A binder for this archaeal PRC-barrel domain-containing protein has to satisfy a mixed surface, where aliphatic and aromatic side chains lie among acidic groups and exposed backbone. The chemical problem is to cover the nonpolar parts while giving the polar ones suitable partners.

Target sequence: MSAVNPTVFHMLERLVGKRVLAVINRDFGYEGLLAVVSHEPPGVWLTESEAVILRSTVVSPIPQIVNREPKGDIFLHLDAIQRLESVSEGKPSARR

Starting minibinder, 75 residues: MRILEDVEIINGDKRLARKALRKYRRLAYRIAEMFRGSKTLKLTVAFDGVLFDVEIDIIPISDDDELWIITIRRI

All structures and effects described here are computed, and none rests on a binding measurement.

The binder's first helix lies against target Val36, Pro41, Trp45 and Phe75, while its second strand makes backbone hydrogen bonds with target Val37, His39 and Glu40. Each mutant is built from, and compared with, the best design so far, called the baseline.

## Glutamate at position 40

The substitution p.Thr40Glu alters a residue of the binder's second strand that only grazes target Glu40. Think of it as neutral for predicted binding; the baseline stands. The glutamate is equally peripheral, probably too loosely engaged for its charge to matter. Elsewhere, binder Ile31 gains contact with target Phe75.

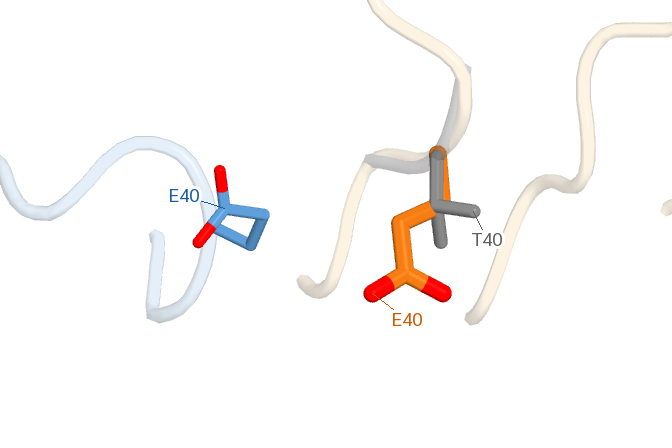
The p.Thr40Glu site beside target Glu40, with the old side chain gray, the new one orange and target residues blue, as in all close-ups. Throughout, dashed lines are the polar contacts of just the one model drawn; a bond that most other predictions lack is treated as absent in the text.

## Proline at position 40

With p.Thr40Pro, the same lightly engaged threonine gives way to a ring that restricts the backbone. The prediction places this mutant about level with the baseline, which is retained. Proline also just brushes target Glu40, against which binder Lys39 now packs. Tolerance of two such different residues suggests that position 40 contributes little.

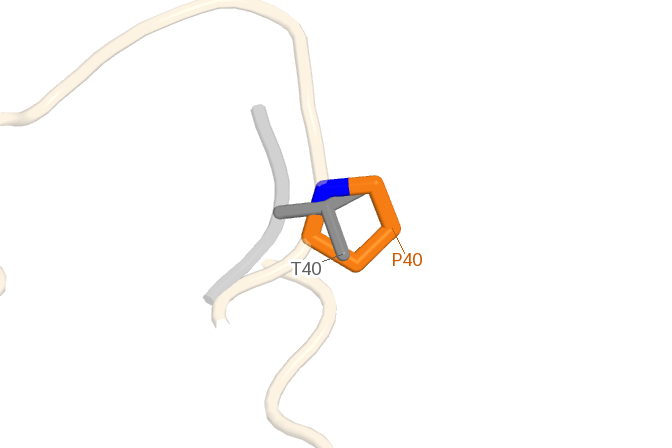
The p.Thr40Pro site, with no target residue near enough to be drawn.

## Positions 41 and 43

This mutant combines p.Leu41Met and p.Leu43Phe in the second strand. Binder Leu41 skims target Glu40 and Pro41, while Leu43 rests on target Val36 and Ser38. The complex is predicted to be looser than the baseline's, and the pair is discarded. No reliable binding geometry emerges. Altered side-chain shape may disturb the strand, but neither substitution can be blamed individually.

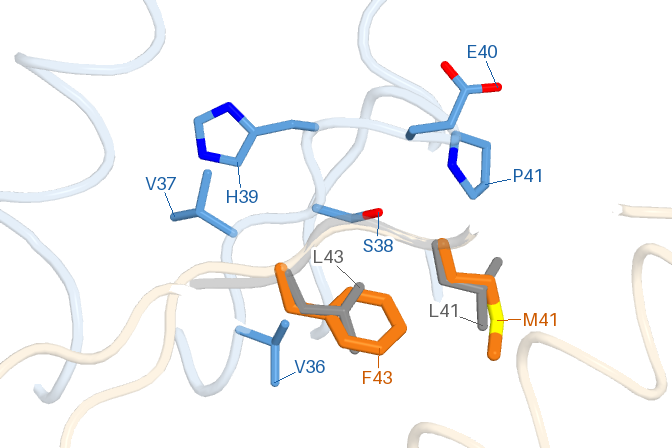
The p.Leu41Met and p.Leu43Phe sites with target residues Val36 through Pro41.

## Isoleucine at position 34

In the first helix, p.Met34Ile replaces a flexible side chain lying on target Trp45 and Phe75. The computed effect on binding is roughly neutral, so methionine stays. Isoleucine keeps only the Trp45 contact, while binder Ile31 picks up Phe75, which may compensate.

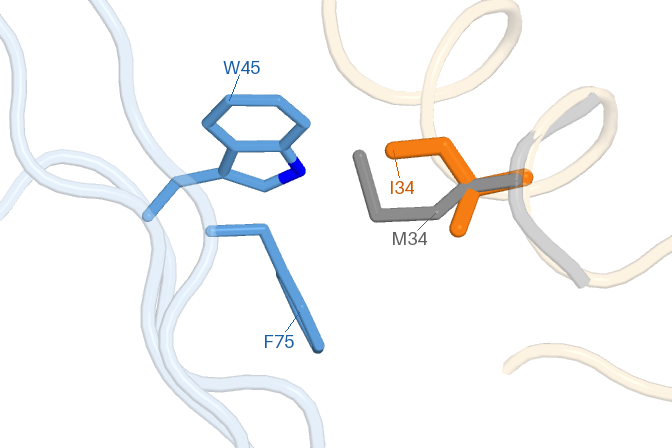
The p.Met34Ile site with target Trp45 and Phe75.

## Tryptophan at position 30

Binder Arg30 packs against target Trp45 and forms a salt bridge with target Asp73; p.Arg30Trp makes it aromatic. This counts as a downgrade to predicted binding and is dropped. The mutant's placement on the target is uncertain. A rigid indole may not fit where a slender, flexible cation does.

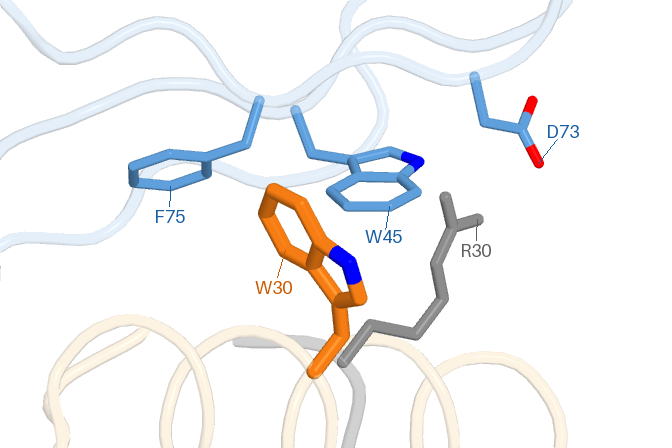
The p.Arg30Trp site with target Trp45, Asp73 and Phe75.

## Tyrosine at position 30

The substitution p.Arg30Tyr puts a smaller ring, bearing a hydroxyl, in place of that arginine. The calculation ranks it below the baseline, again without a dependable pose, and Arg30 is kept. Both aromatics remove flexibility and positive charge, so either loss could be responsible.

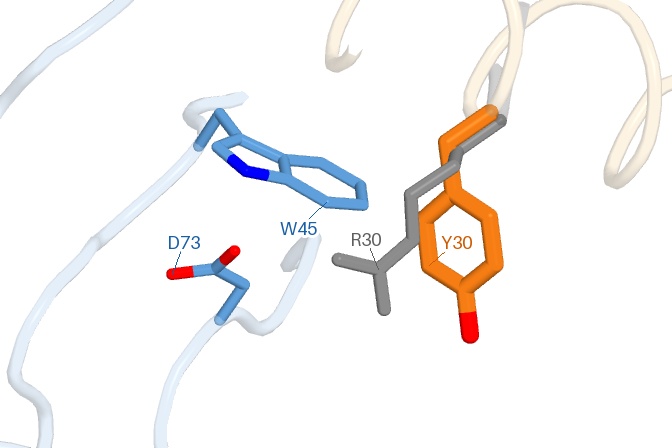
The p.Arg30Tyr site with target Trp45 and Asp73.

## Glycine at position 41

With p.Leu41Gly, the binder loses a side chain at the fringe of target Glu40 and Pro41. The modelled complex is likely far looser, and the baseline is unchanged. No convincing arrangement is found. Such faint contacts cannot explain so large a penalty; leucine may instead support the binder's own fold or hold its strand in position.

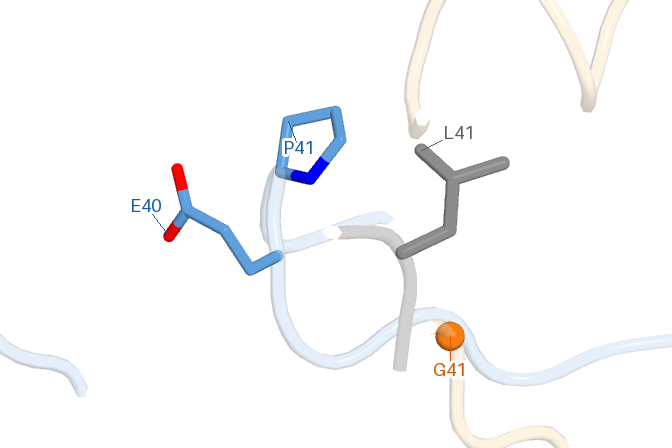
The p.Leu41Gly site with target Glu40 and Pro41.

## Tyrosine at position 46

The substitution p.Ala46Tyr enlarges a second-strand residue whose methyl group touches target Val16. Its predicted effect on binding is negative, and alanine remains. The mutant cannot be placed with confidence, perhaps because the ring needs more room than this spot offers.

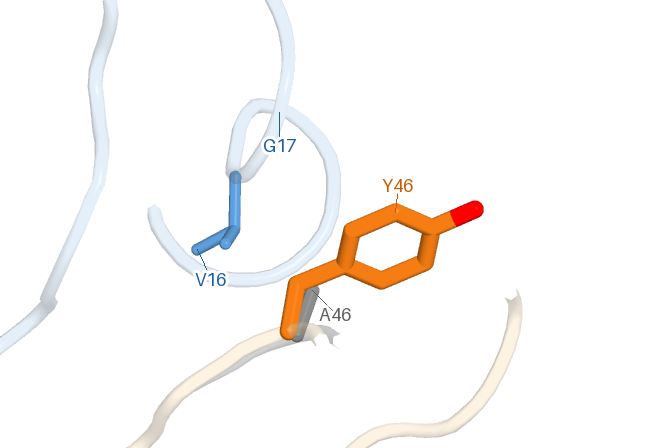
The p.Ala46Tyr site with target Val16 and Gly17.

## Asparagine at position 24

Binder Tyr24, in the first helix, covers target Ala35 and Val36; p.Tyr24Asn makes it small and polar. Regard this as a large upgrade to predicted binding, and the mutant becomes the baseline.

Asparagine touches only Val36, and binder Ala46 leaves target Val16. However, binder Leu27 gains a hydrogen bond involving backbone with target Trp45, and binder Ile31 reaches target Phe75. Removing the bulky ring plausibly lets the helix settle more comfortably on the aromatic patch.

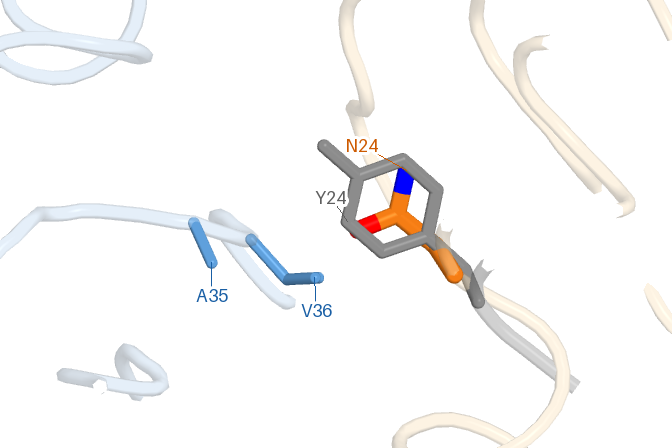
The p.Tyr24Asn site with target Ala35 and Val36.

## Glutamine at position 41

The substitution p.Leu41Gln puts an amide where leucine lightly meets target Glu40 and Pro41. Predicted binding falls far below the baseline, so it is rejected. No trustworthy pose results. Glutamine is close to leucine in size, so this result and the glycine one together suggest a need for nonpolar bulk, possibly within the binder itself.

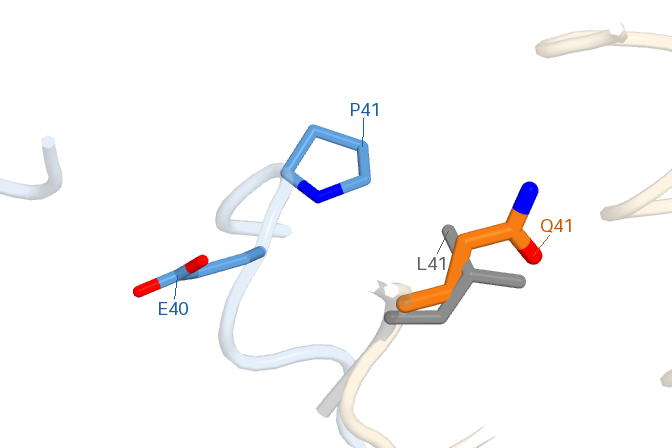
The p.Leu41Gln site with target Glu40 and Pro41.

## Lysine at position 35

In the baseline, binder Phe35 reaches from a loop to target Pro41, Phe75 and His77. The complex bearing p.Phe35Lys is expected to be much looser, and phenylalanine is retained. The mutant has no well-defined position on the target. A charged chain is probably a poor replacement for a flat nonpolar face among these rings.

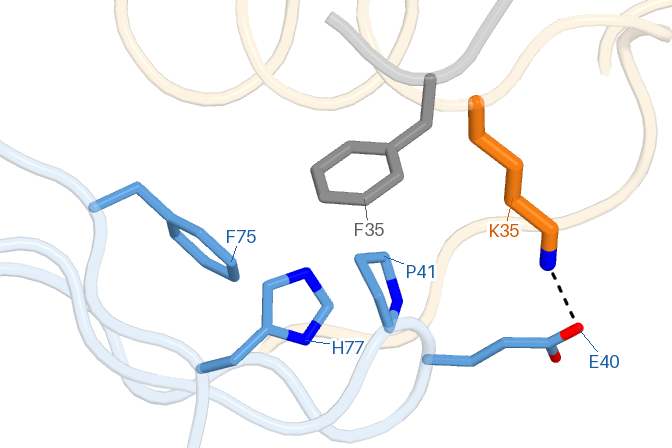
The p.Phe35Lys site with target Glu40, Pro41, Phe75 and His77.

## Positions 35 and 41

Here p.Phe35Gly removes the ring from that same cluster, while p.Leu41Ile reshapes the binder leucine bordering target Glu40 and Pro41. The computed effect on binding is strongly negative, and neither is adopted. The docking is again unresolved. Loss of the ring would fit the lysine result, but this pair cannot show whether isoleucine alone is tolerated.

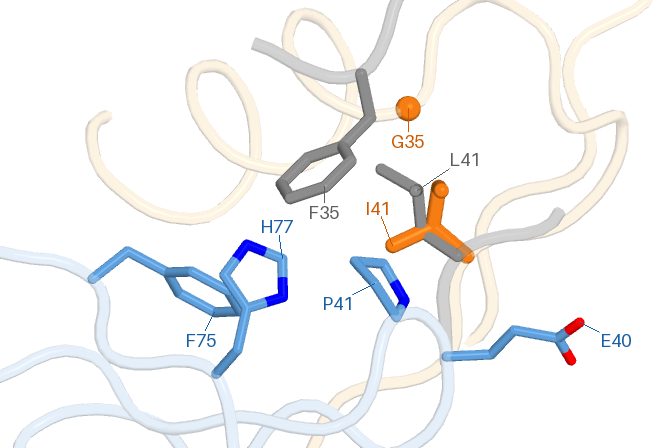
The p.Phe35Gly and p.Leu41Ile sites with target Glu40, Pro41, Phe75 and His77.

## Glutamate at position 42

Binder Lys42 makes backbone hydrogen bonds with target His39 and Glu40, and its side chain packs against and ion-pairs with Glu40. The substitution p.Lys42Glu reverses its charge. Treat it as neutral for predicted binding, leaving the baseline in place.

The salt bridge disappears and packing shifts to His39, but the backbone bonds survive, suggesting that they matter more. Binder Asp53 also ceases to sit close to target Glu13, which may offset the loss.

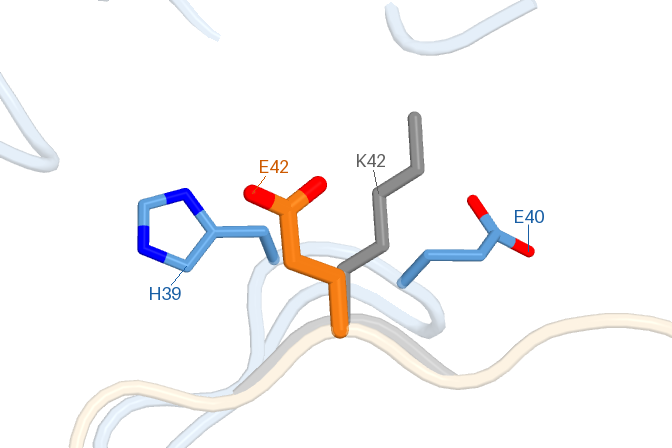
The p.Lys42Glu site with target His39 and Glu40.

## Lysine at position 27

The substitution p.Leu27Lys charges a helix residue that contacts target Val36, Trp45 and Asp73 and makes the hydrogen bond to Trp45. The prediction places it above the baseline, and it is carried forward.

Lysine packs on target Ala35 and Trp45 without that hydrogen bond, and binder Arg30 loses its salt bridge to Asp73. These contacts do not readily explain the gain. Lysine may preserve nonpolar packing through its methylenes while suiting the acidic surroundings.

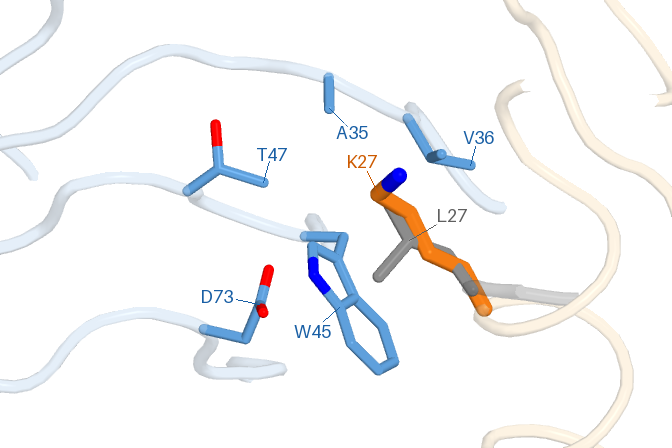
The p.Leu27Lys site with target Ala35, Val36, Trp45, Thr47 and Asp73.

## Positions 53 and 65

This mutant pairs p.Asp53Arg with p.Asp65Glu. Binder Asp53, in the third strand, lies near the like charge of target Glu13, while binder Asp65, in the fourth, has no persistent target contact. The complex is predicted to be tighter, and both substitutions enter the baseline.

Arg53 forms a salt bridge with Glu13 and packs on target His39; binder Glu65 still makes no lasting contact. Turning repulsion into attraction is a plausible explanation, although neither substitution is tested alone.

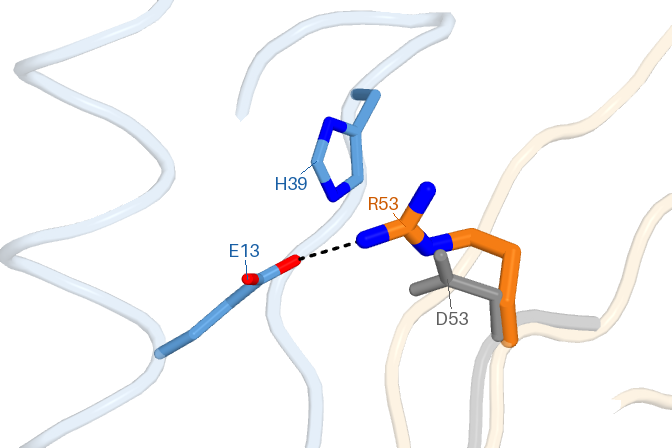
The p.Asp53Arg site with target Glu13 and His39.

## Glutamate at position 27

The substitution p.Lys27Glu reverses the charge of the binder residue resting on target Ala35 and Trp45. Its modelled effect on binding is negative, so lysine stays. Glutamate packs on target Val36 and Trp45 but brings its carboxylate near target Asp73. Repulsion there would explain why lysine is preferred.

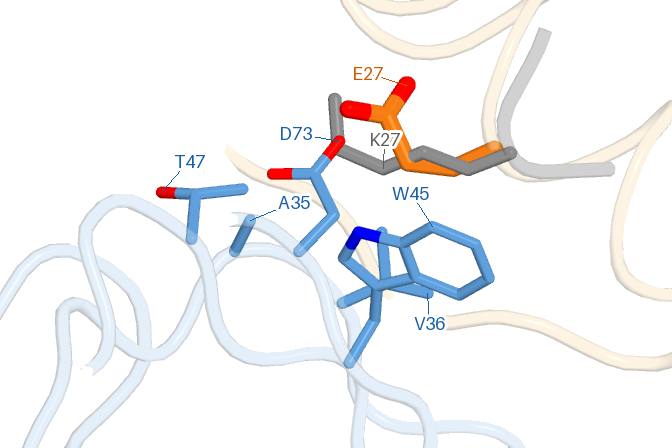
The p.Lys27Glu site with target Ala35, Val36, Trp45, Thr47 and Asp73.

## What the target favors

The best design carries p.Tyr24Asn, p.Leu27Lys, p.Asp53Arg and p.Asp65Glu. It is predicted to bind far better than the starting design, with a confidently modelled interface.

Final sequence: MRILEDVEIINGDKRLARKALRKNRRKAYRIAEMFRGSKTLKLTVAFDGVLFRVEIDIIPISDDEELWIITIRRI

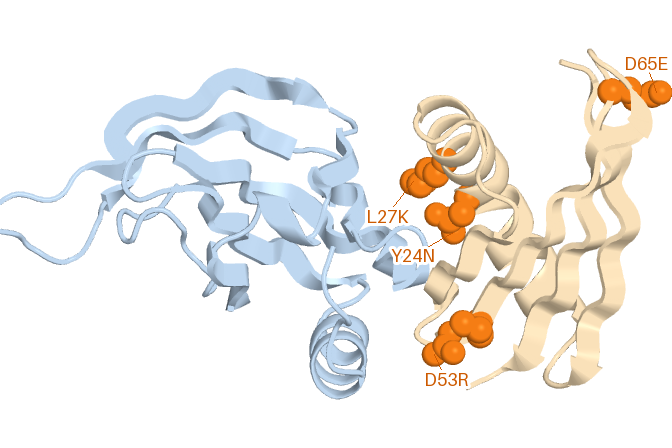
The final complex, with the target pale blue, the binder pale orange and side chains that differ from the start shown as orange spheres.

The predictions favor nonpolar binder residues at 31, 34 and 35, especially Phe35, over the patch formed by target Pro41, Trp45, Phe75 and His77. Along the strand, binder Lys42 and Thr44 supply backbone hydrogen bonds, Thr44 also bonds to target Glu13 and His39, and Leu43 and Val45 cover target Val36. Leucine is preferred at binder position 41 despite its slight contact, whereas position 40 and the charge at 42 appear permissive.

The models also favor the compact asparagine over tyrosine at binder position 24, and long, positively charged side chains at 27, 30 and probably 53. They argue against aromatic bulk at 30 and 46, glycine or glutamine at 41, loss of the ring at 35, and acidic side chains close to target Asp73 or, less certainly, Glu13.